Interviewer: What is the target?

Designer: It is a clan AA aspartic protease from the TACK group of archaea, and the binder is a nanobody. Every structure and outcome discussed here is computed, not measured.

Interviewer: The target sequence is: MVVRVPLEIKYLGNSLATSALVNSGYEADEPEIHLPLGFIERLGMKHEEARSEKYRVVGAEVSTRILGYVDVRINLEGRMTGWIKTRAVMVPGEYEVIISDALAEELGIILVKPKKGLWKLYGEELERESVEPQYWIE

The starting nanobody is: QVQLQESGGGLVQAGGSLRLSCAASGTTSSIDPMGWYRQAPGKEREFVATIYSNGLTIYADSVKGRFTISRDNAKNTVYLQMNSLKPEDTAVYYCAVRDLAGGLVYYWGQGTQVTVSS

Co-folded model of the target and the binder:
Amino acid sequence: MVVRVPLEIKYLGNSLATSALVNSGYEADEPEIHLPLGFIERLGMKHEEARSEKYRVVGAEVSTRILGYVDVRINLEGRMTGWIKTRAVMVPGEYEVIISDALAEELGIILVKPKKGLWKLYGEELERESVEPQYWIE
Amino acid sequence: QVQLQESGGGLVQAGGSLRLSCAASGTTSSIDPMGWYRQAPGKEREFVATIYSNGLTIYADSVKGRFTISRDNAKNTVYLQMNSLKPEDTAVYYCAVRDLAGGLVYYWGQGTQVTVSS
């Protein structure tokens, strides 16, 4: 079992709430987030002109579209956090929002018991449960 | 580490059917989703179908209505039933799975050839 956290994602004045998978194997040099095609369409983010880049991963090539930047924050009731400027990418065939290790760190996410879905925010004692997954289908 | 074993490919006449299978072994406790991709010579690998552990299925438009993906969670096995096959379906078919803790990286099988003759 893994941790999913509630996020708000903003682009040019439009925002959407979603669950996001905290995936420790998603390593990036800057805050980065995977957004499904159905999500980017609802957010109003253009993708037809996005360039595809090929990455060789475990003996295969994977085409990744570089979408630009969005703003991301933790979406918790009664809590205001700052927005994190985040590079957005899209991998065809992936329908969940997934965050990089760099973004999780900037959001202050600490995994307490990941097999039990327990996490907390840096500097807080309250342990929180994983939210349910959300899949963004076209 | 996850190992994938594909089977069920072969030569079939247009209009025929094949059923592909892919069994996952190794560290399989966090695999979701499981799916199928295909690659014709000289083309990029393309999405065919995916299935999540909760039963949600997604198909490429080119195969919708003809192909059916299913999975047996107890066996960590994904299937692709391919009906009404066309010469355009000729490709190497790859099983792919994501480890929920493995980033955007998918594990891939070695592929199984499907050839559809007219």

Where do they meet?

Designer: Mostly on target loops, around N23 to Y26, V58 to V62, V91 to E96, and Y135 and I137. The nanobody reaches them with CDR2, CDR3 and some framework residues. Numbering is sequential along each chain, not by an antibody scheme.

Interviewer: What does the substitution L56P do in CDR2?

Designer: It ranks higher than the start and is carried forward. Leucine lies against target Y135 and I137, while proline keeps only Y135. Nearby binder N54 gains packing and a hydrogen bond with Y135, though binder R98 loses its packing against target E94. Proline restricts the backbone, so it may hold the loop in a shape that suits N54.

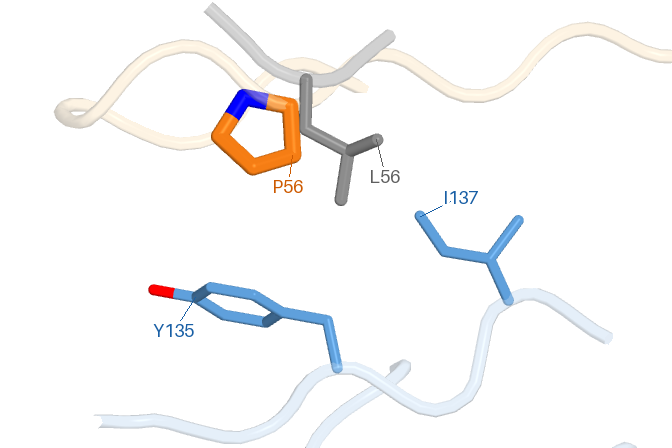
L56P is shown with the old side chain in gray, the new one in orange, and target Y135 and I137 in blue. Here and below, any dashes link polar atoms that lie close in one sampled model; only those that persist from model to model count as bonds in the text.

Interviewer: What about P33E in CDR1 with Y106H in CDR3?

Designer: The calculation strongly disfavors the pair. Beforehand, P33 grazes target E94 and Y106 hydrogen-bonds to it; afterward, the nanobody cannot be placed reliably. A glutamate beside E94 could be repelled, and the shorter histidine might miss the hydrogen bond, but the effects cannot be separated.

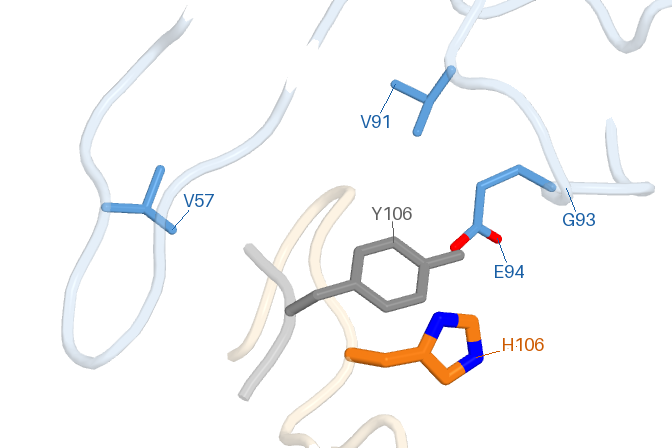
Y106H is shown with target V57, V91, G93 and E94.

Interviewer: And D99R in CDR3?

Designer: This variant is favored, so R99 joins P56 in the best design so far. Aspartate has no consistent target contact, and arginine only brushes target N23. Elsewhere, binder G102 gains a backbone hydrogen bond with target S24, and framework F47 settles against target G93 and Y95. Backbone bonds from binder L100 to target N23 and binder A101 to target G25 disappear. The benefit is probably indirect, through a rearranged loop.

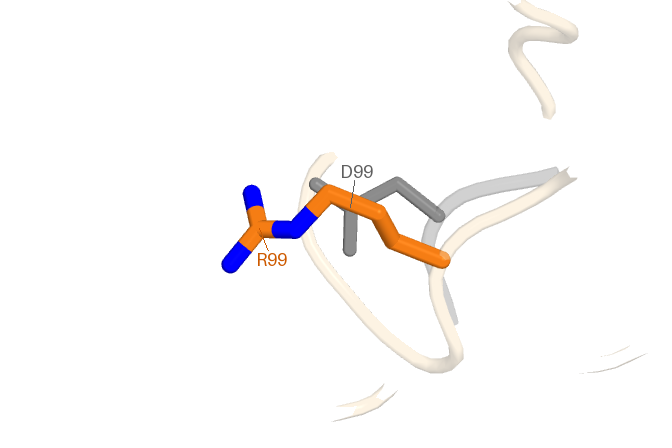
D99R is shown, with no target residue near enough to draw.

Interviewer: How does P33Y fare together with L100F in CDR3?

Designer: It ranks far lower. Where P33 skims target E94 and L100 rests on target V2, the variant has no dependable binding geometry. Both substitutions add bulk, and either could be responsible.

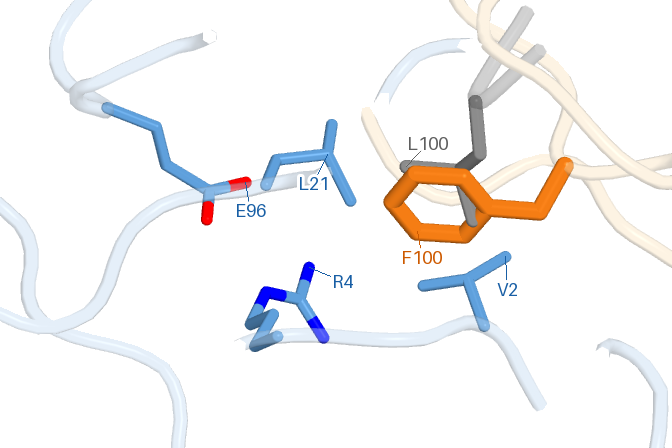
L100F is shown with target V2, R4, L21 and E96.

Interviewer: What does L100F do alone?

Designer: By the model, it is much less likely to bind. The ring leaves target V2 for N23, G25, Y26 and I98, while binder G102 loses its backbone hydrogen bonds to target N23 and S24. Phenylalanine seems to fit leucine's place poorly and to disturb the loop by settling elsewhere. Touching more residues need not mean a better interface.

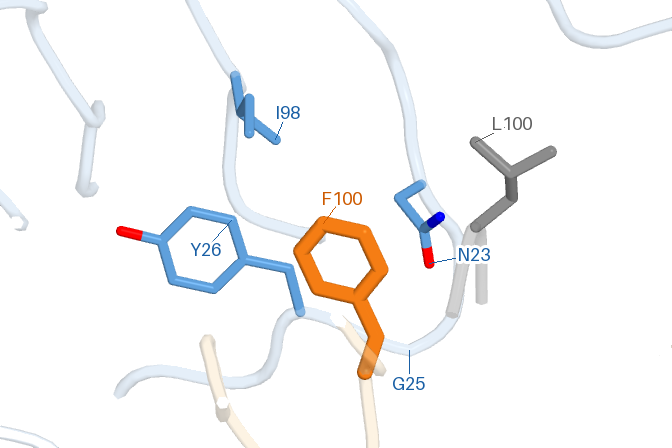
L100F is shown with target N23, G25, Y26 and I98, with the old binder laid onto the new pose.

Interviewer: What happens with S30G in CDR1?

Designer: The ranking is essentially unchanged, and serine stays. Neither residue holds a contact with the target. Binder L104 picks up packing against target V91, without evident benefit.

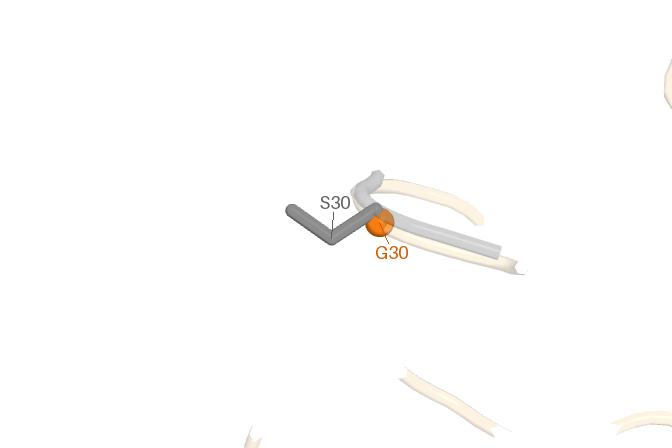
S30G is shown, with no target residue within drawing range.

Interviewer: And L104P in CDR3?

Designer: It is heavily disfavored. Leucine sits against the rings of target Y26 and H34, and with proline no trustworthy complex emerges. Proline has less reach and constrains the backbone, so it may sacrifice both hydrophobic packing and loop shape.

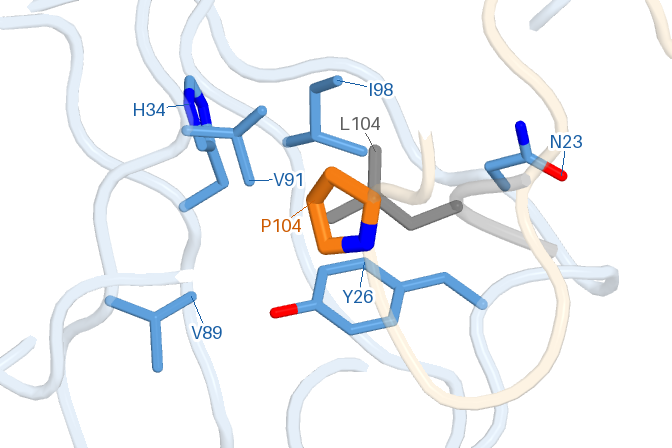
L104P is shown with target N23, Y26, H34, V89, V91 and I98.

Interviewer: What about R98L, near the start of CDR3?

Designer: That ranks far below the best design so far. Arginine forms salt bridges with target E94 and E96, whereas the leucine variant finds no convincing placement. This acidic patch appears to need a positive partner, which leucine cannot supply.

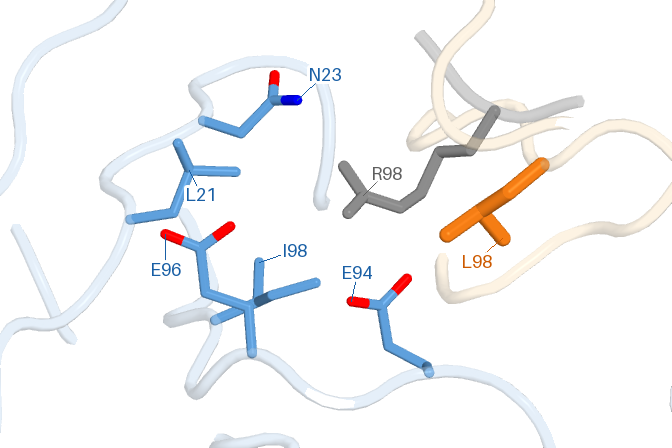
R98L is shown with target L21, N23, E94, E96 and I98.

Interviewer: How does Y52E in CDR2 come out?

Designer: The model makes binding far less likely. Tyrosine hydrogen-bonds to target E94 and the backbone of Y95, and lies against Y95 and Y135. With glutamate, the binding position is uncertain. Losing the ring and bringing negative charge toward E94 are both plausible causes.

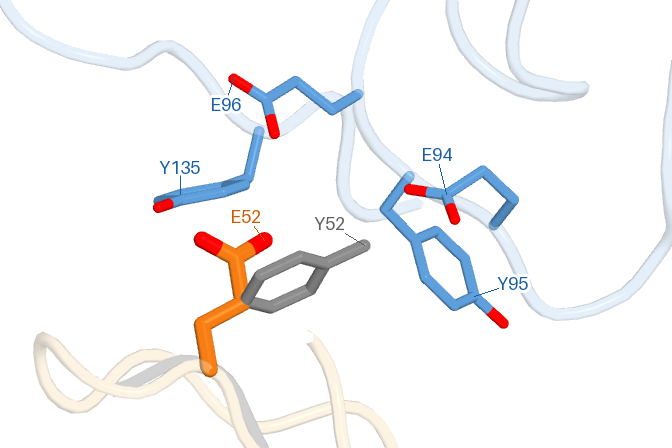
Y52E is shown with target E94, Y95, E96 and Y135, with the variant laid onto the earlier design's pose.

Interviewer: And G103D in CDR3?

Designer: It ranks lower. Glycine's backbone hydrogen bond to target N23 gives way to faint contact with N23, G25 and Y26. A new bond from binder T50 to the backbone of target G93 does not compensate. This turn may depend on glycine's small size and flexibility.

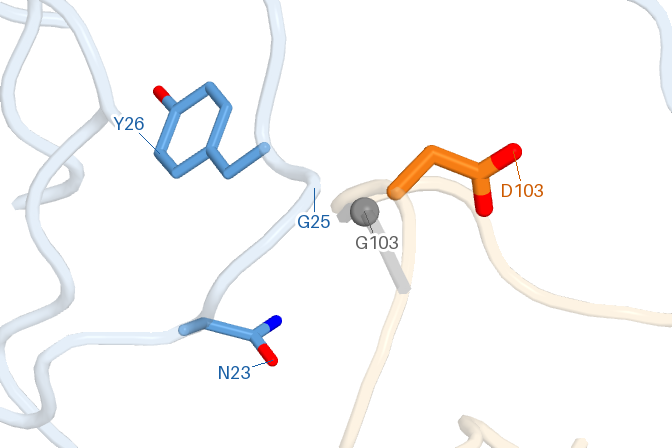
G103D is shown with target N23, G25 and Y26.

Interviewer: What if S30G and P33Y are combined?

Designer: The variant is strongly disfavored. Position 30 still makes no steady contact, Y33 only grazes target G93 and E94, and the nanobody shifts. Binder Y52 and N54 lose their hydrogen bonds to the target, and binder D32 approaches the like-charged target E96, although framework E44 and F47 gain contacts with target S63 and P92, respectively. S30G alone is neutral, so the cause may be the tyrosine or its pairing with a more flexible loop.

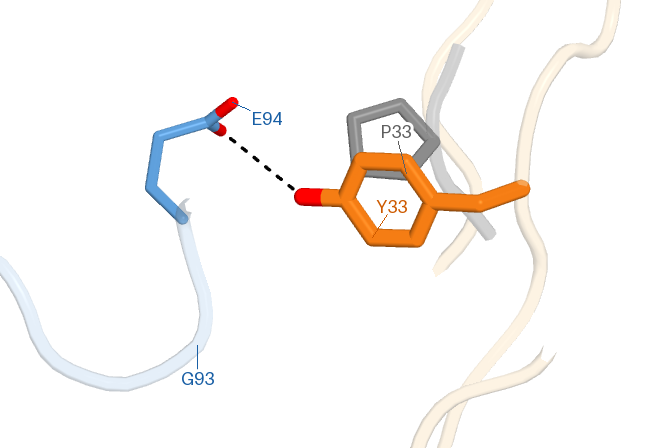
P33Y is shown with target G93 and E94.

Interviewer: How about P33A with A101G in CDR3?

Designer: This ranks much lower. A33 loses proline's light touch on target E94. G101 replaces glancing contact with target N23 and S24 by a backbone hydrogen bond to N23, but binder G102 loses its bonds to both, and binder D32 nears target E96. Looser loops could explain this, though neither substitution is isolated.

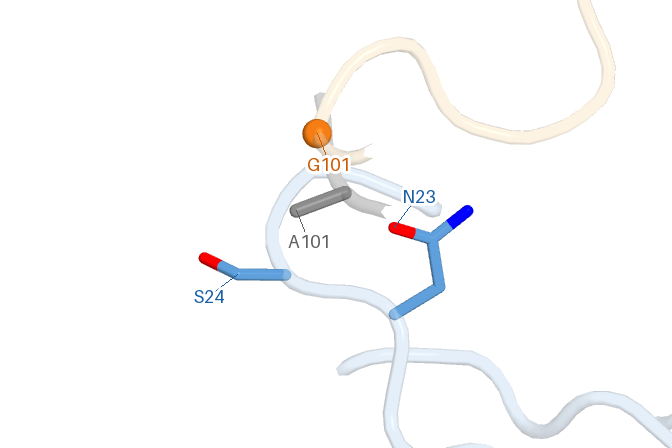
A101G is shown with target N23 and S24.

Interviewer: And L100F with V105K, both in CDR3?

Designer: Binding is predicted to be far less likely. Beforehand, L100 meets target V2 and V105 has no stable contact; the variant yields no reliable arrangement. L100F is already strongly disfavored alone, so this says little about lysine.

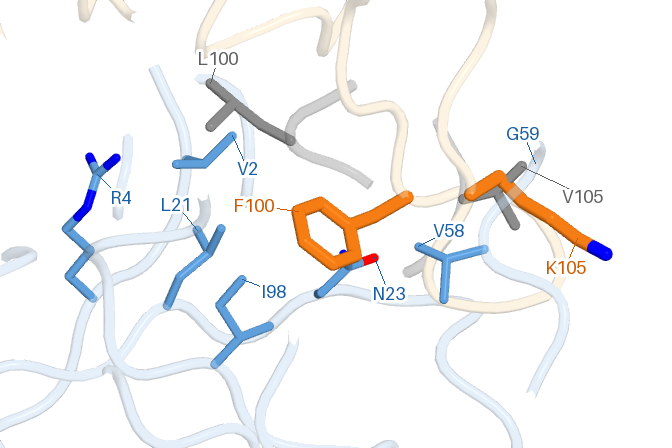
L100F and V105K are shown with target V2, R4, L21, N23, V58, G59 and I98, with the variant laid onto the earlier design's pose.

Interviewer: What about P33Y with V105K?

Designer: The calculation favors this pair, and both enter the best design so far. Where proline merely skims target E94, tyrosine lies against G93 and E94 and hydrogen-bonds to the G93 backbone. Binder T50 gains packing with target Y95, though binder D32 comes close to target E96. K105, like the valine, has no steady contact. Tyrosine's contacts look useful, yet it fares badly alongside S30G, so the credit belongs to the pair. Lysine's charge might suit the acidic surface, but the contacts do not explain its role.

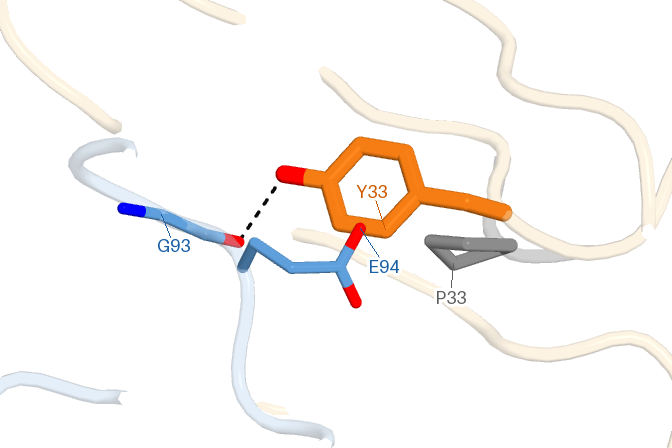
P33Y is shown beside target G93 and E94.

Interviewer: What does D32I in CDR1 do with G103S?

Designer: It ranks far lower and is not kept. Isoleucine removes the like-charge approach to target E96 and lightly touches V2 and L21. Serine loses glycine's backbone bond to target N23, only brushing N23 and G25. Binder R98 and Y106 also lose packing against target I98 and E94, respectively. The resemblance to G103D suggests that losing glycine matters, but D32I may contribute.

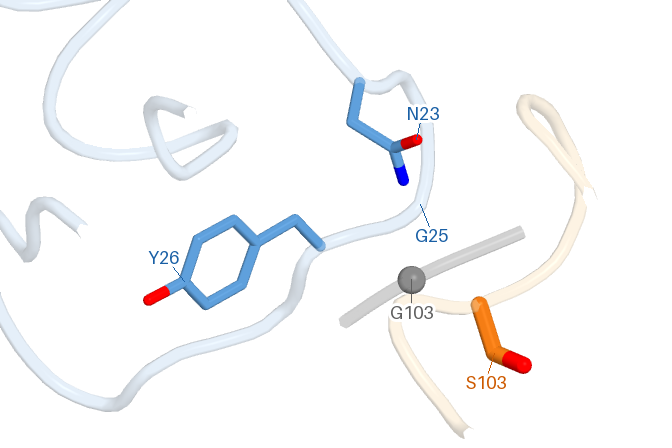
G103S is shown with target N23, G25 and Y26.

Interviewer: Which design is best overall?

Designer: The one carrying P33Y, L56P, D99R and V105K. It ranks far higher than the start, and its interface is predicted with confidence.

Its sequence is: QVQLQESGGGLVQAGGSLRLSCAASGTTSSIDYMGWYRQAPGKEREFVATIYSNGPTIYADSVKGRFTISRDNAKNTVYLQMNSLKPEDTAVYYCAVRRLAGGLKYYWGQGTQVTVSS

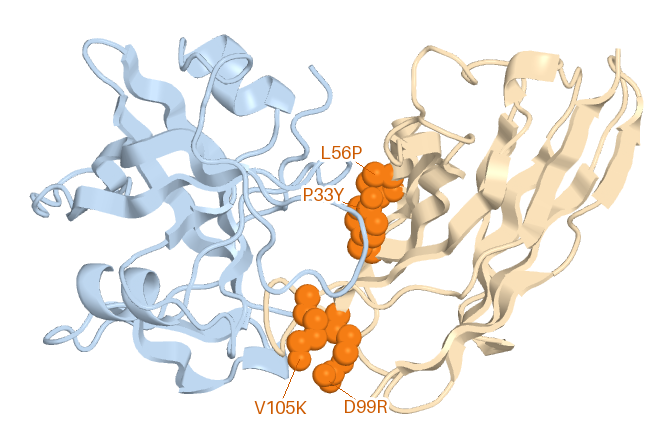
The whole final complex is shown with the target in pale blue, the binder in pale orange, and side chains that differ from the start as orange spheres.

Interviewer: So what does this target want from a binder?

Designer: Around target G93 to E96, the predictions favor a positive side chain at binder position 98 and aromatic residues that can also hydrogen-bond. The evidence is clearest for R98 and Y52. Y106 is never changed alone, and Y33 is favored only together with K105. Beside target Y135, they favor proline at binder position 56, with N54 supplying a hydrogen bond.

Along target N23 to Y26, they favor a close-fitting CDR3 that hydrogen-bonds through the backbone of G102 and G103, perhaps helped indirectly by R99. Leucines flank that turn, L100 against target V2 and L21, and L104 against target Y26, H34 and V91.

They disfavor acidic residues at binder positions 52 and 103, leucine at 98, phenylalanine at 100 and proline at 104. Variants that give up the backbone hydrogen bonds of G102 or G103 rank lower even when they gain contacts elsewhere.